# A nanobody against a VRR-NUC domain protein

A tyrosine on a β-strand, with helices nearby, was the landmark of this site on a VRR-NUC domain-containing protein from Candidatus Magasanikbacteria. All structures and outcomes described here were computed, and none was confirmed by experiment.

Target sequence, possibly a single domain of the protein: MRPKSLKEKQIRQQVISYIKMKGYFWWYNLQGLGCFLGLPDIFLLCKGQLLGIEFKTEKGMQSDMQKNFEQLFGEHGGLYYVVRKLEDFLEIEKIFNYKIWRKSSISKSTS

Starting nanobody: QVQLVESGGGLVQPGRSLRLSCAASGYTLRYKHIAWYRQAPGKQRELVASISNSGSTYYADSVKGRFTISRDNGKNTVYLQMNSLKPEDTAVYYCNVFGRNYWGQGTQVTVSS

Modelled complex:
């Protein structure tokens, strides 16, 4: 529990504005009865890959429910990121759009 | 609590190879996006390579074709194989998880003739 800080809200708004400007397919997660506890703030789906993005300040920490979701999400192939500033998302975007950003189907060195 | 320990650095001649290791305790690296970073004196820390939970990889242009990142989930360890080392690869190397502040001490790599 805890209200999000003004700084965290500002970071979220900045990054989401960038996401909207780039035209990525994304949506905001609403917490309600029956939803999975610990969902990230948004999901972004691109090139068949589902990204969960949780916004935090530099000192912000994930809740236990968020850590649990991150683990289960990753186990099932989802990509989960904690984003603390616009530059964090830009780094993710660079990697995600990189032409060799793909699961290597022929390399055993990645296992 | 959470510790990432880098090892495998050293002093080597240009053209030689090193393999760095990133071992985690108190944290499971399986299913996480792990990256290697480096920081040369007077410079900012830069991303060198990363590996996603699904095995997808990224390499900075300066190391592409020479460095290989891999993960051994059984040992909870991520590796960086560095071949054809050059003087400009000299730096302290760190591993970390994207969006986390689990920075360790790093491991020094020095490439000098």
């Amino acid at each position: 529990m805890r209200p999000k800080s003004l700084k965290e809200k500002q970071i979220r708004q900045q990054v989401i504005s960038y996401i909207k400007m780039k035209g990525y397919f994304w949506w905001y997660n609403l917490q309600g009865l029956g939803c999975f506890l610990g969902l990230p703030d948004i999901f972004l789906l691109c090139k068949g890959q589902l990204l969960g993005i949780e916004f935090k300040t530099e000192k912000g920490m994930q809740s236990d429910m968020q850590k649990n979701f991150e683990q289960l999400f990753g186990e099932h192939g989802g990509l989960y990121y904690v984003v603390r500033k616009l530059e964090d998302f830009l780094e993710i975007e660079k990697i995600f759009n990189y032409k060799i950003w793909r699961k290597s189907s022929i390399s055993k060195s990645t296992s | 609590q959470v510790q990432l320990v880098e090892s495998g650095g050293g002093l080597v001649q240009p053209g030689r190879s090193l393999r760095l290791s990133c071992a985690a305790s108190g944290y499971t690296l399986r299913y996480k996006h792990i990256a290697w970073y480096r920081q040369a004196p007077g410079k900012q820390r830069e991303l060198v390579a990363s590996i996603s939970n699904s095995g997808s990889t990224y390499y900075a242009d300066s190391v592409k074709g020479r460095f290989t990142i891999s993960r051994d989930n059984g040992k909870n360890t991520v590796y960086l194989q560095m071949n054809s080392l050059k003087p400009e690869d000299t730096a302290v190397y760190y591993c970390n998880v994207f969006g986390r502040n689990y920075w360790g001490q790093g491991t020094q790599v020095t490439v000098s003739s």

Numbering runs sequentially along each chain, without an antibody scheme. In the starting model, that tyrosine, the target's Tyr81, lay against the nanobody's His33 and Phe98 and was hydrogen-bonded to the histidine. CDR1 met a helix carrying the target's Gly74 and Glu75, while CDR2 reached a second helix at Lys94 and Ile95. Each variant was made from the parent sequence, meaning the best design at that point, and compared with it.

## CDR1 and the neighbouring loops

The Y31F/S52G/G99F/N101R variant was predicted to reduce binding. In the parent, the nanobody's Tyr31 rested on the target's Gly74 and Glu75, and Ser52 on the target's Trp101. In CDR3, the Gly99 backbone hydrogen-bonded to the target's Arg84, and Asn101 grazed the target's Glu58. The variant could not be placed reliably, and with all three loops changed, no single substitution could be blamed.

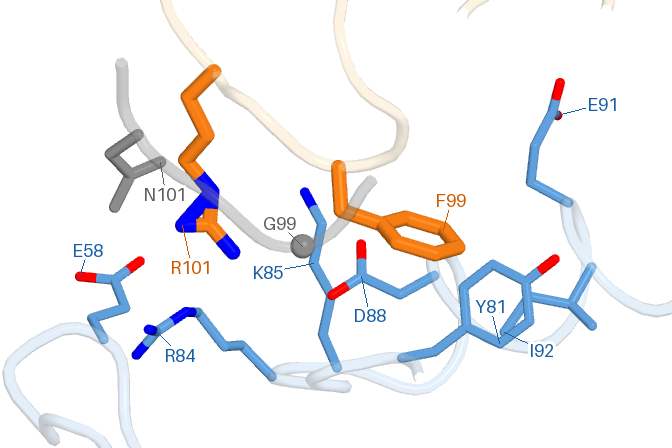
G99F and N101R near the target's Glu58, Tyr81, Arg84 and Asp88, with old side chains in gray, new ones in orange and target residues in blue. The close-ups each come from a single predicted structure, whose polar contacts are dashed; only those that persist from model to model count as bonds in the text.

As far as predicted binding went, L29I was detrimental. Leu29 in CDR1 had no consistent contact with the target, and the isoleucine variant gave no trustworthy complex. The contacts offered no explanation, although a side chain branching closer to the backbone may have disturbed the loop.

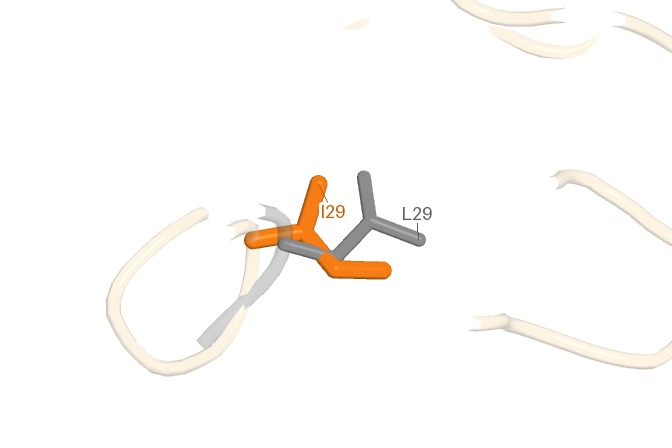
L29I, with no target residue close enough to be drawn.

Y31I was expected to strengthen binding greatly. Where the tyrosine had covered the target's Gly74 and Glu75, isoleucine also reached Glu70 and Gln71, and the nanobody shifted. Its Arg30 and Lys32 formed salt bridges with the target's Glu75 and Glu70, respectively, and its His33 met the target's Phe96. The nanobody's Arg100 lost its bridge to Glu70, and its Tyr58 and Lys64 stopped packing on the target's Tyr98. A glycine leaves a shallow spot on a helix, and the smaller side chain probably let CDR1 settle closer to it. Ile31 was carried forward.

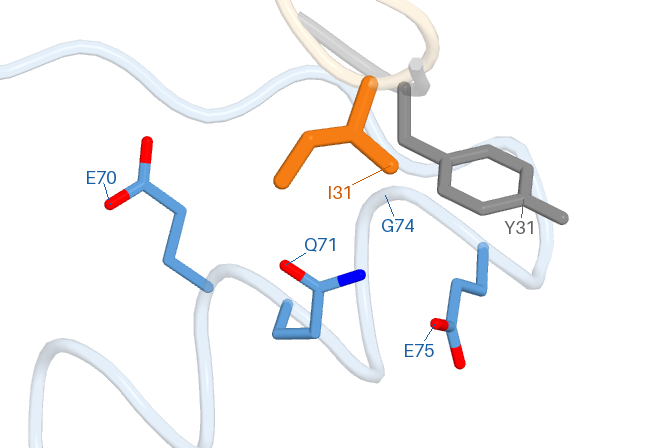
Y31I beside the target's Glu70, Gln71, Gly74 and Glu75.

For K32Y, predicted affinity was severely compromised. It removed the CDR1 lysine that paired with the target's Glu70, and no convincing binding arrangement emerged. This parent may have depended on that charge pair, or may have had no room for a ring next to Ile31.

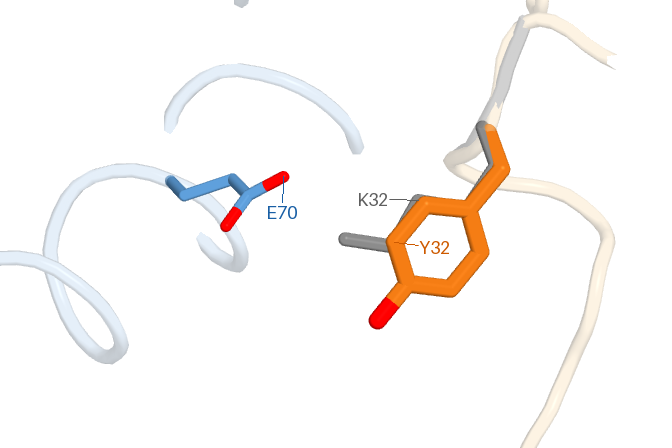
K32Y laid onto the parent's pose, beside the target's Glu70.

## CDR2, CDR3 and the surface around Tyr81

The S54L variant did essentially nothing to predicted binding. Ser54 in CDR2 had made no lasting contact, whereas leucine lay against the target's Gly77 and Leu79. That was a reasonable nonpolar match, but the added contact brought no clear benefit, and the parent kept its serine.

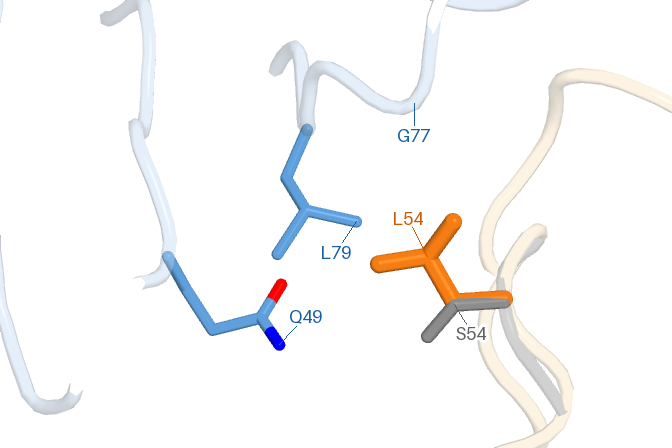
S54L near the target's Gln49, Gly77 and Leu79.

For binding the target, K32T/F98Q/G99F/N101G was computed to be strongly detrimental. Besides the salt bridge from Lys32, it altered much of CDR3. There, Phe98 had packed against the target's Tyr81, Glu91, Ile92 and Ile95, Gly99 had hydrogen-bonded to the target's Arg84, and Asn101 had touched Arg84 and bonded to the Glu58 backbone. The variant had no dependable pose. Putting a polar amide on that largely hydrophobic patch was a plausible cost, but it could not be separated from the other changes.

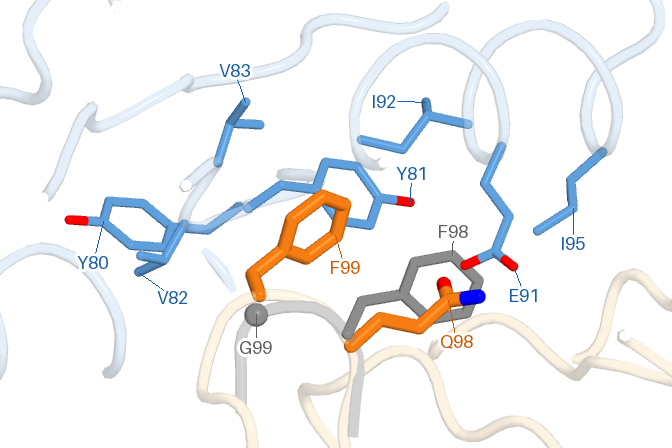
G99F and F98Q laid onto the parent's pose, near the target's Tyr81, Glu91, Ile92 and Ile95.

G99L was expected to strengthen binding. The glycine's backbone hydrogen bond to the target's Arg84 gave way to a leucine side chain lying against the target's Tyr81, Asp88 and Ile92. Covering the ring and the isoleucine apparently outweighed both that bond and the contacts that the framework residues Tyr37 and Leu47 lost with the target's Glu91. Leu99 joined Ile31 in the parent sequence.

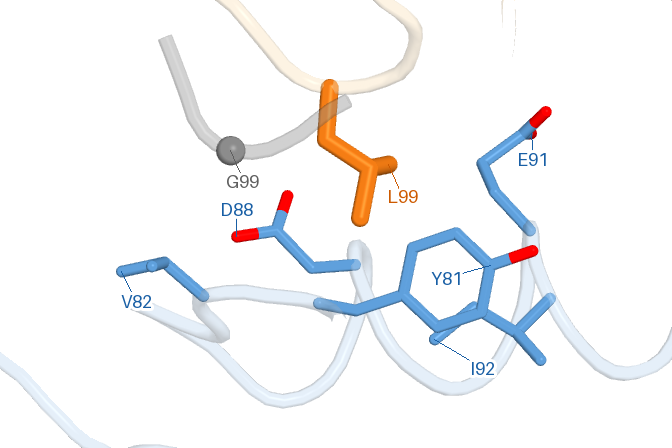
G99L among the target's Tyr81, Val82, Asp88, Glu91 and Ile92.

Predicted affinity was about the same with S56T. Like the serine, threonine at this CDR2 position rested on the target's Phe96, and it added a hydrogen bond to the target's Gln49. An exposed hydrogen bond often gains little because it replaces one to water, which may have been the case here. The substitution was not kept.

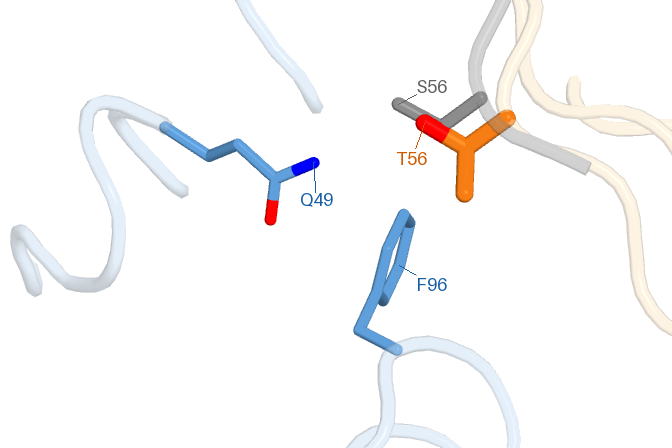
S56T beside the target's Gln49 and Phe96.

What Y58G did to modelled binding was to reduce it sharply. Tyr58 in CDR2 had lain across the target's Lys94 and Ile95, and glycine offered nothing in its place. The nanobody shifted, and its His33 lost the target's Phe96. The ring seemed to brace the nanobody against this helix, so that removing it had effects beyond its own contacts.

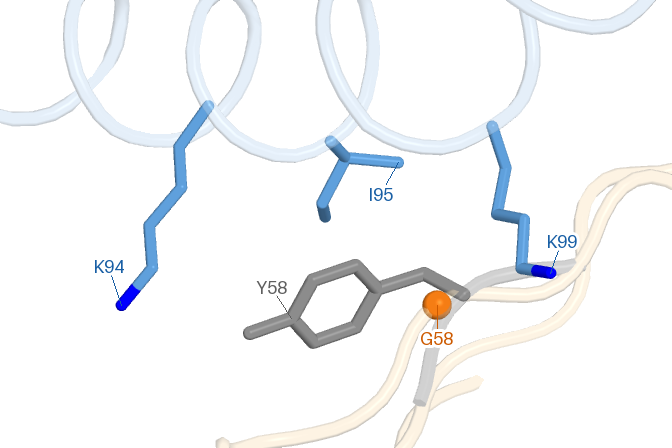
Y58G near the target's Lys94, Ile95 and Lys99.

In terms of predicted binding, L99Q was detrimental. Glutamine kept contact with the target's Asp88 and hydrogen-bonded to its backbone and to Glu91, but gave up leucine's packing on Tyr81 and Ile92. Despite the acidic residues nearby, this spot appeared to reward nonpolar contact more than hydrogen bonding.

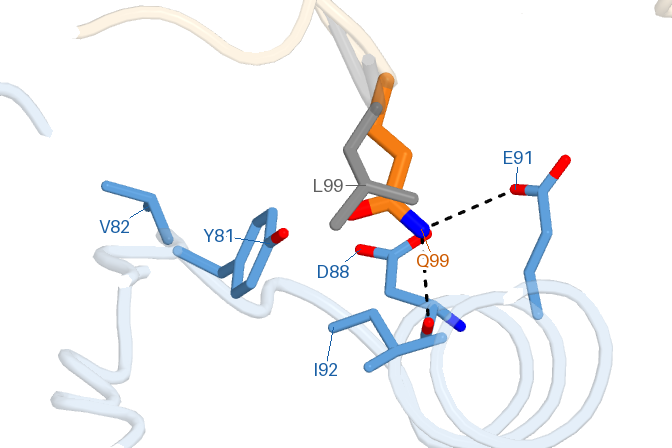
L99Q among the target's Tyr81, Asp88, Glu91 and Ile92.

S52Y was expected to weaken binding considerably. The small CDR2 serine had sat against the target's Phe96, whereas tyrosine lay on the target's Leu79, and the nanobody's His33 also lost Phe96. New contacts from the nanobody's Tyr58 and Lys64 to the target's Tyr98 did not compensate. Most likely the ring was too large to allow a close approach to Phe96.

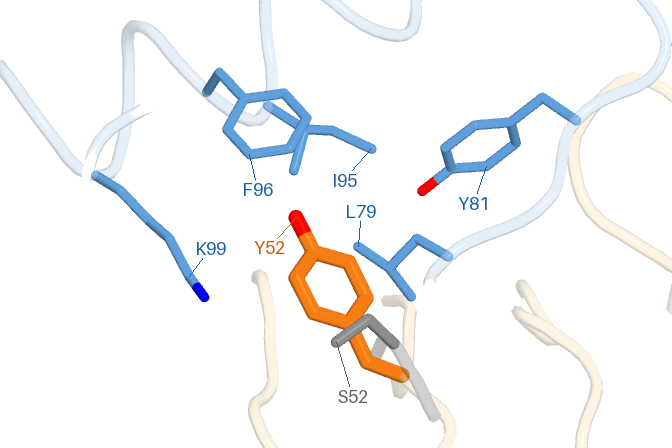
S52Y near the target's Leu79, Tyr81, Ile95 and Phe96.

## The Glu70 helix and the rim of the site

With I31S/K32Y/S54L/S56T, predicted affinity improved, and this became the parent sequence. Ser31 covered less of the helix than isoleucine had, but it still touched the target's Gln71 and Gly74 and hydrogen-bonded to the backbone of Gln71 and Glu75. Tyr32 exchanged the lysine's salt bridge for packing on the target's Glu70 and Gln71. Leu54 turned a glancing contact with the target's Gly77 and Leu79 into proper packing, and Thr56 stayed on Phe96.

Elsewhere, the nanobody's Arg100 regained its bridge to the target's Glu70 and bonded to Gln62. Its Tyr58 bonded to the target's Lys94, while its Phe98 lost the target's Ile92. In an earlier parent, K32Y alone had been very damaging, and S54L and S56T had each been neutral. Perhaps serine made room for the ring while Arg100 took over the charge pair, but I31S was never tested alone, and the gain belonged to the set.

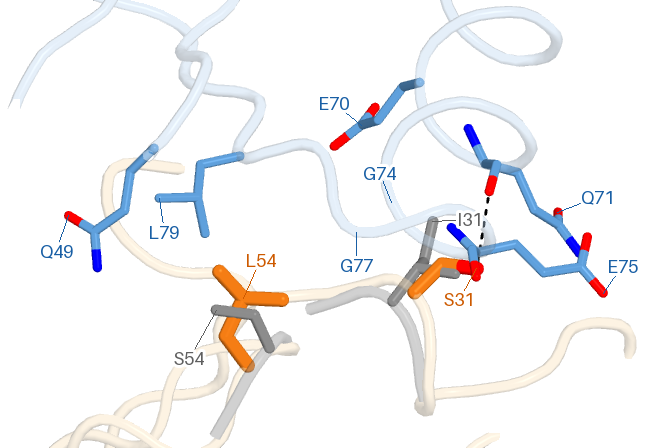
I31S and S54L near the target's Glu70, Gln71, Gly74, Glu75, Gly77 and Leu79.

The R30G variant made essentially no difference to predicted binding. By then Arg30 in CDR1 only brushed the target's Glu75. Glycine lost that contact, and the neighbouring Ser31 lost its hydrogen bond to the Glu75 backbone, suggesting that neither mattered much. The parent retained its arginine.

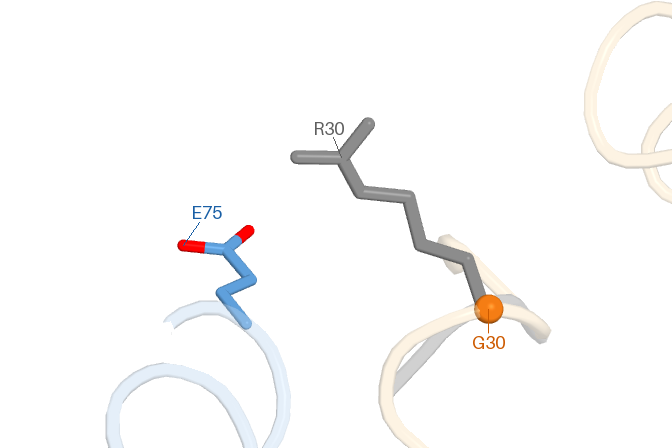
R30G beside the target's Glu75.

## The Asp88–Phe96 helix and the flanking contacts

As far as modelled binding went, L99F was detrimental. Phenylalanine kept leucine's contacts with the target's Tyr81, Asp88 and Ile92 and added Glu91, so no lost contact explained the result. The broad, rigid ring may have fitted less well or crowded the acidic side chains. Taken with glycine and glutamine, this suggested a preference for a medium-sized aliphatic residue.

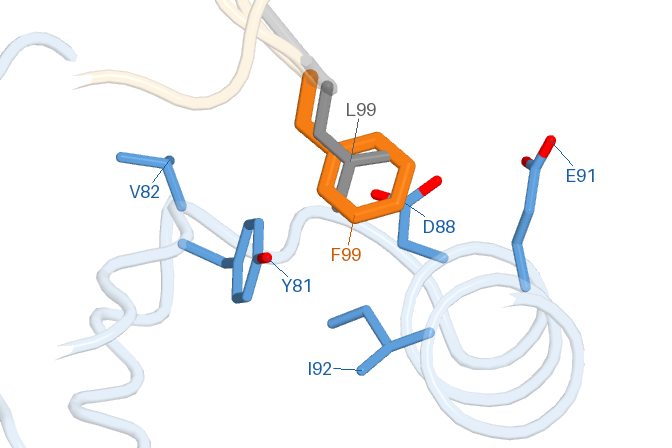
L99F among the target's Tyr81, Asp88, Glu91 and Ile92.

Y58L was expected to weaken binding. Leucine still packed on the target's Lys94 and Ile95 but could not make the tyrosine's hydrogen bond to Lys94. The nanobody's Thr56 gained the target's Ile95, while its His33 lost Phe96 and its Phe98 lost Glu91. The penalty was milder than with glycine in the earlier parent, as though hydrophobic bulk did part of the job and the ring and hydroxyl did the rest.

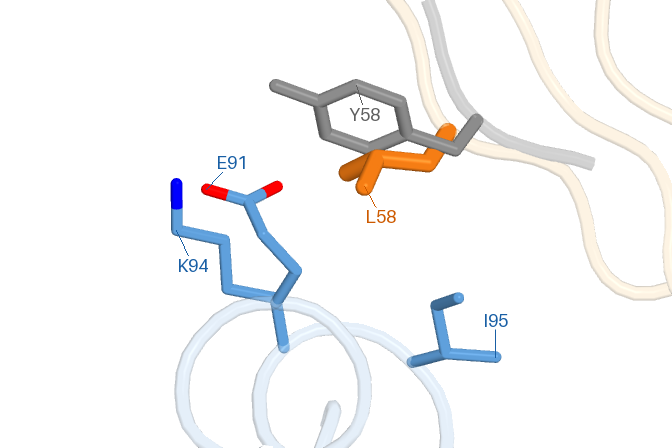
Y58L near the target's Glu91, Lys94 and Ile95.

Predicted affinity was compromised by L54F. The ring left the target's Gly77 and Leu79, where leucine had rested, and lay against Gln49 instead. The nanobody's Leu47 picked up the target's Ile95, and its Arg100 lost the target's Val82. Since serine and leucine had been about equal here, the cost probably came from accommodating the ring more than from losing leucine's contacts.

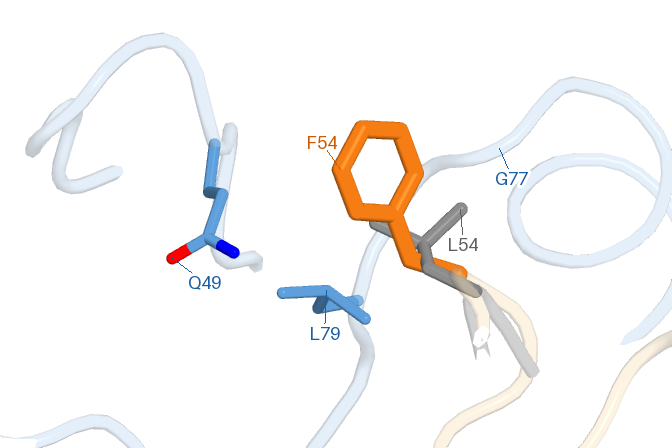
L54F near the target's Gln49, Gly77 and Leu79.

The R30H variant left computed binding essentially unchanged and was not kept. Histidine, like arginine, only skimmed the target's Glu75. The nanobody's Ser31 came to rest on Glu75, losing its contact with Gln71 and its hydrogen bonds to the backbone of both. As with glycine, position 30 looked tolerant, and the exact bonding of Ser31 seemed dispensable.

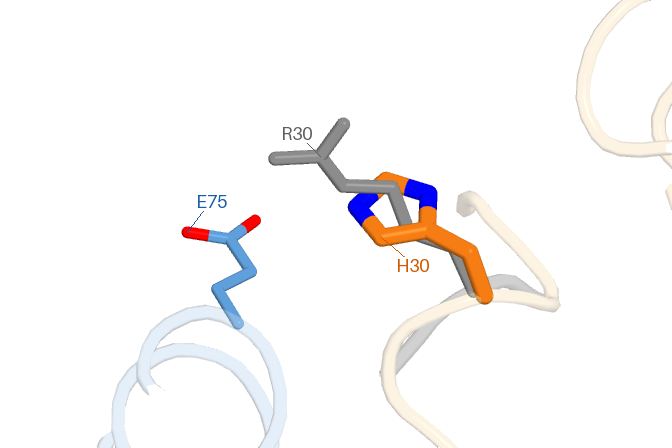
R30H beside the target's Glu75.

## What the site asks of a binder

The best design overall carried Y31S/K32Y/S54L/S56T/G99L. It was predicted to bind far better than the starting nanobody, with a confidently modelled interface.

Final sequence: QVQLVESGGGLVQPGRSLRLSCAASGYTLRSYHIAWYRQAPGKQRELVASISNLGTTYYADSVKGRFTISRDNGKNTVYLQMNSLKPEDTAVYYCNVFLRNYWGQGTQVTVSS

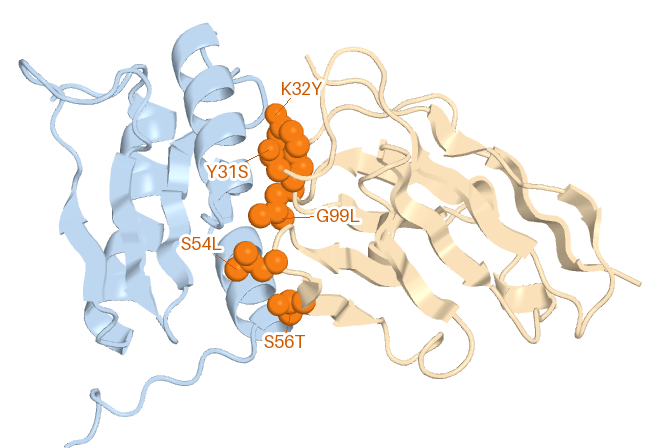
The final complex, with the target in pale blue, the nanobody in pale orange and the side chains that differ from the start as orange spheres.

The predictions favored a largely nonpolar core over the target's Tyr81, Ile92, Ile95 and Phe96. The nanobody's His33, Phe98 and Leu99 surrounded Tyr81, although only position 99 was probed alone, and there leucine did better than glycine, glutamine or phenylalanine. They also favored tyrosine at nanobody position 58, across the target's Lys94 and Ile95, and a small residue at 52 against Phe96.

On the other helix, the models preferred something smaller than tyrosine at nanobody position 31, facing the target's Gly74. Each improved design also had a positive charge paired with the target's Glu70, from either Lys32 or Arg100. Tyr32 succeeded only in the combination that included Ser31. Position 30 tolerated arginine, glycine or histidine, position 54 serine or leucine, and position 56 serine or threonine.

The predictions argued against aromatic rings at nanobody positions 52, 54 and 99, against removing the ring at 58, and against isoleucine at 29. Extra contacts or hydrogen bonds were not enough in themselves, and the models favored side chains whose size and polarity matched the surface beneath them.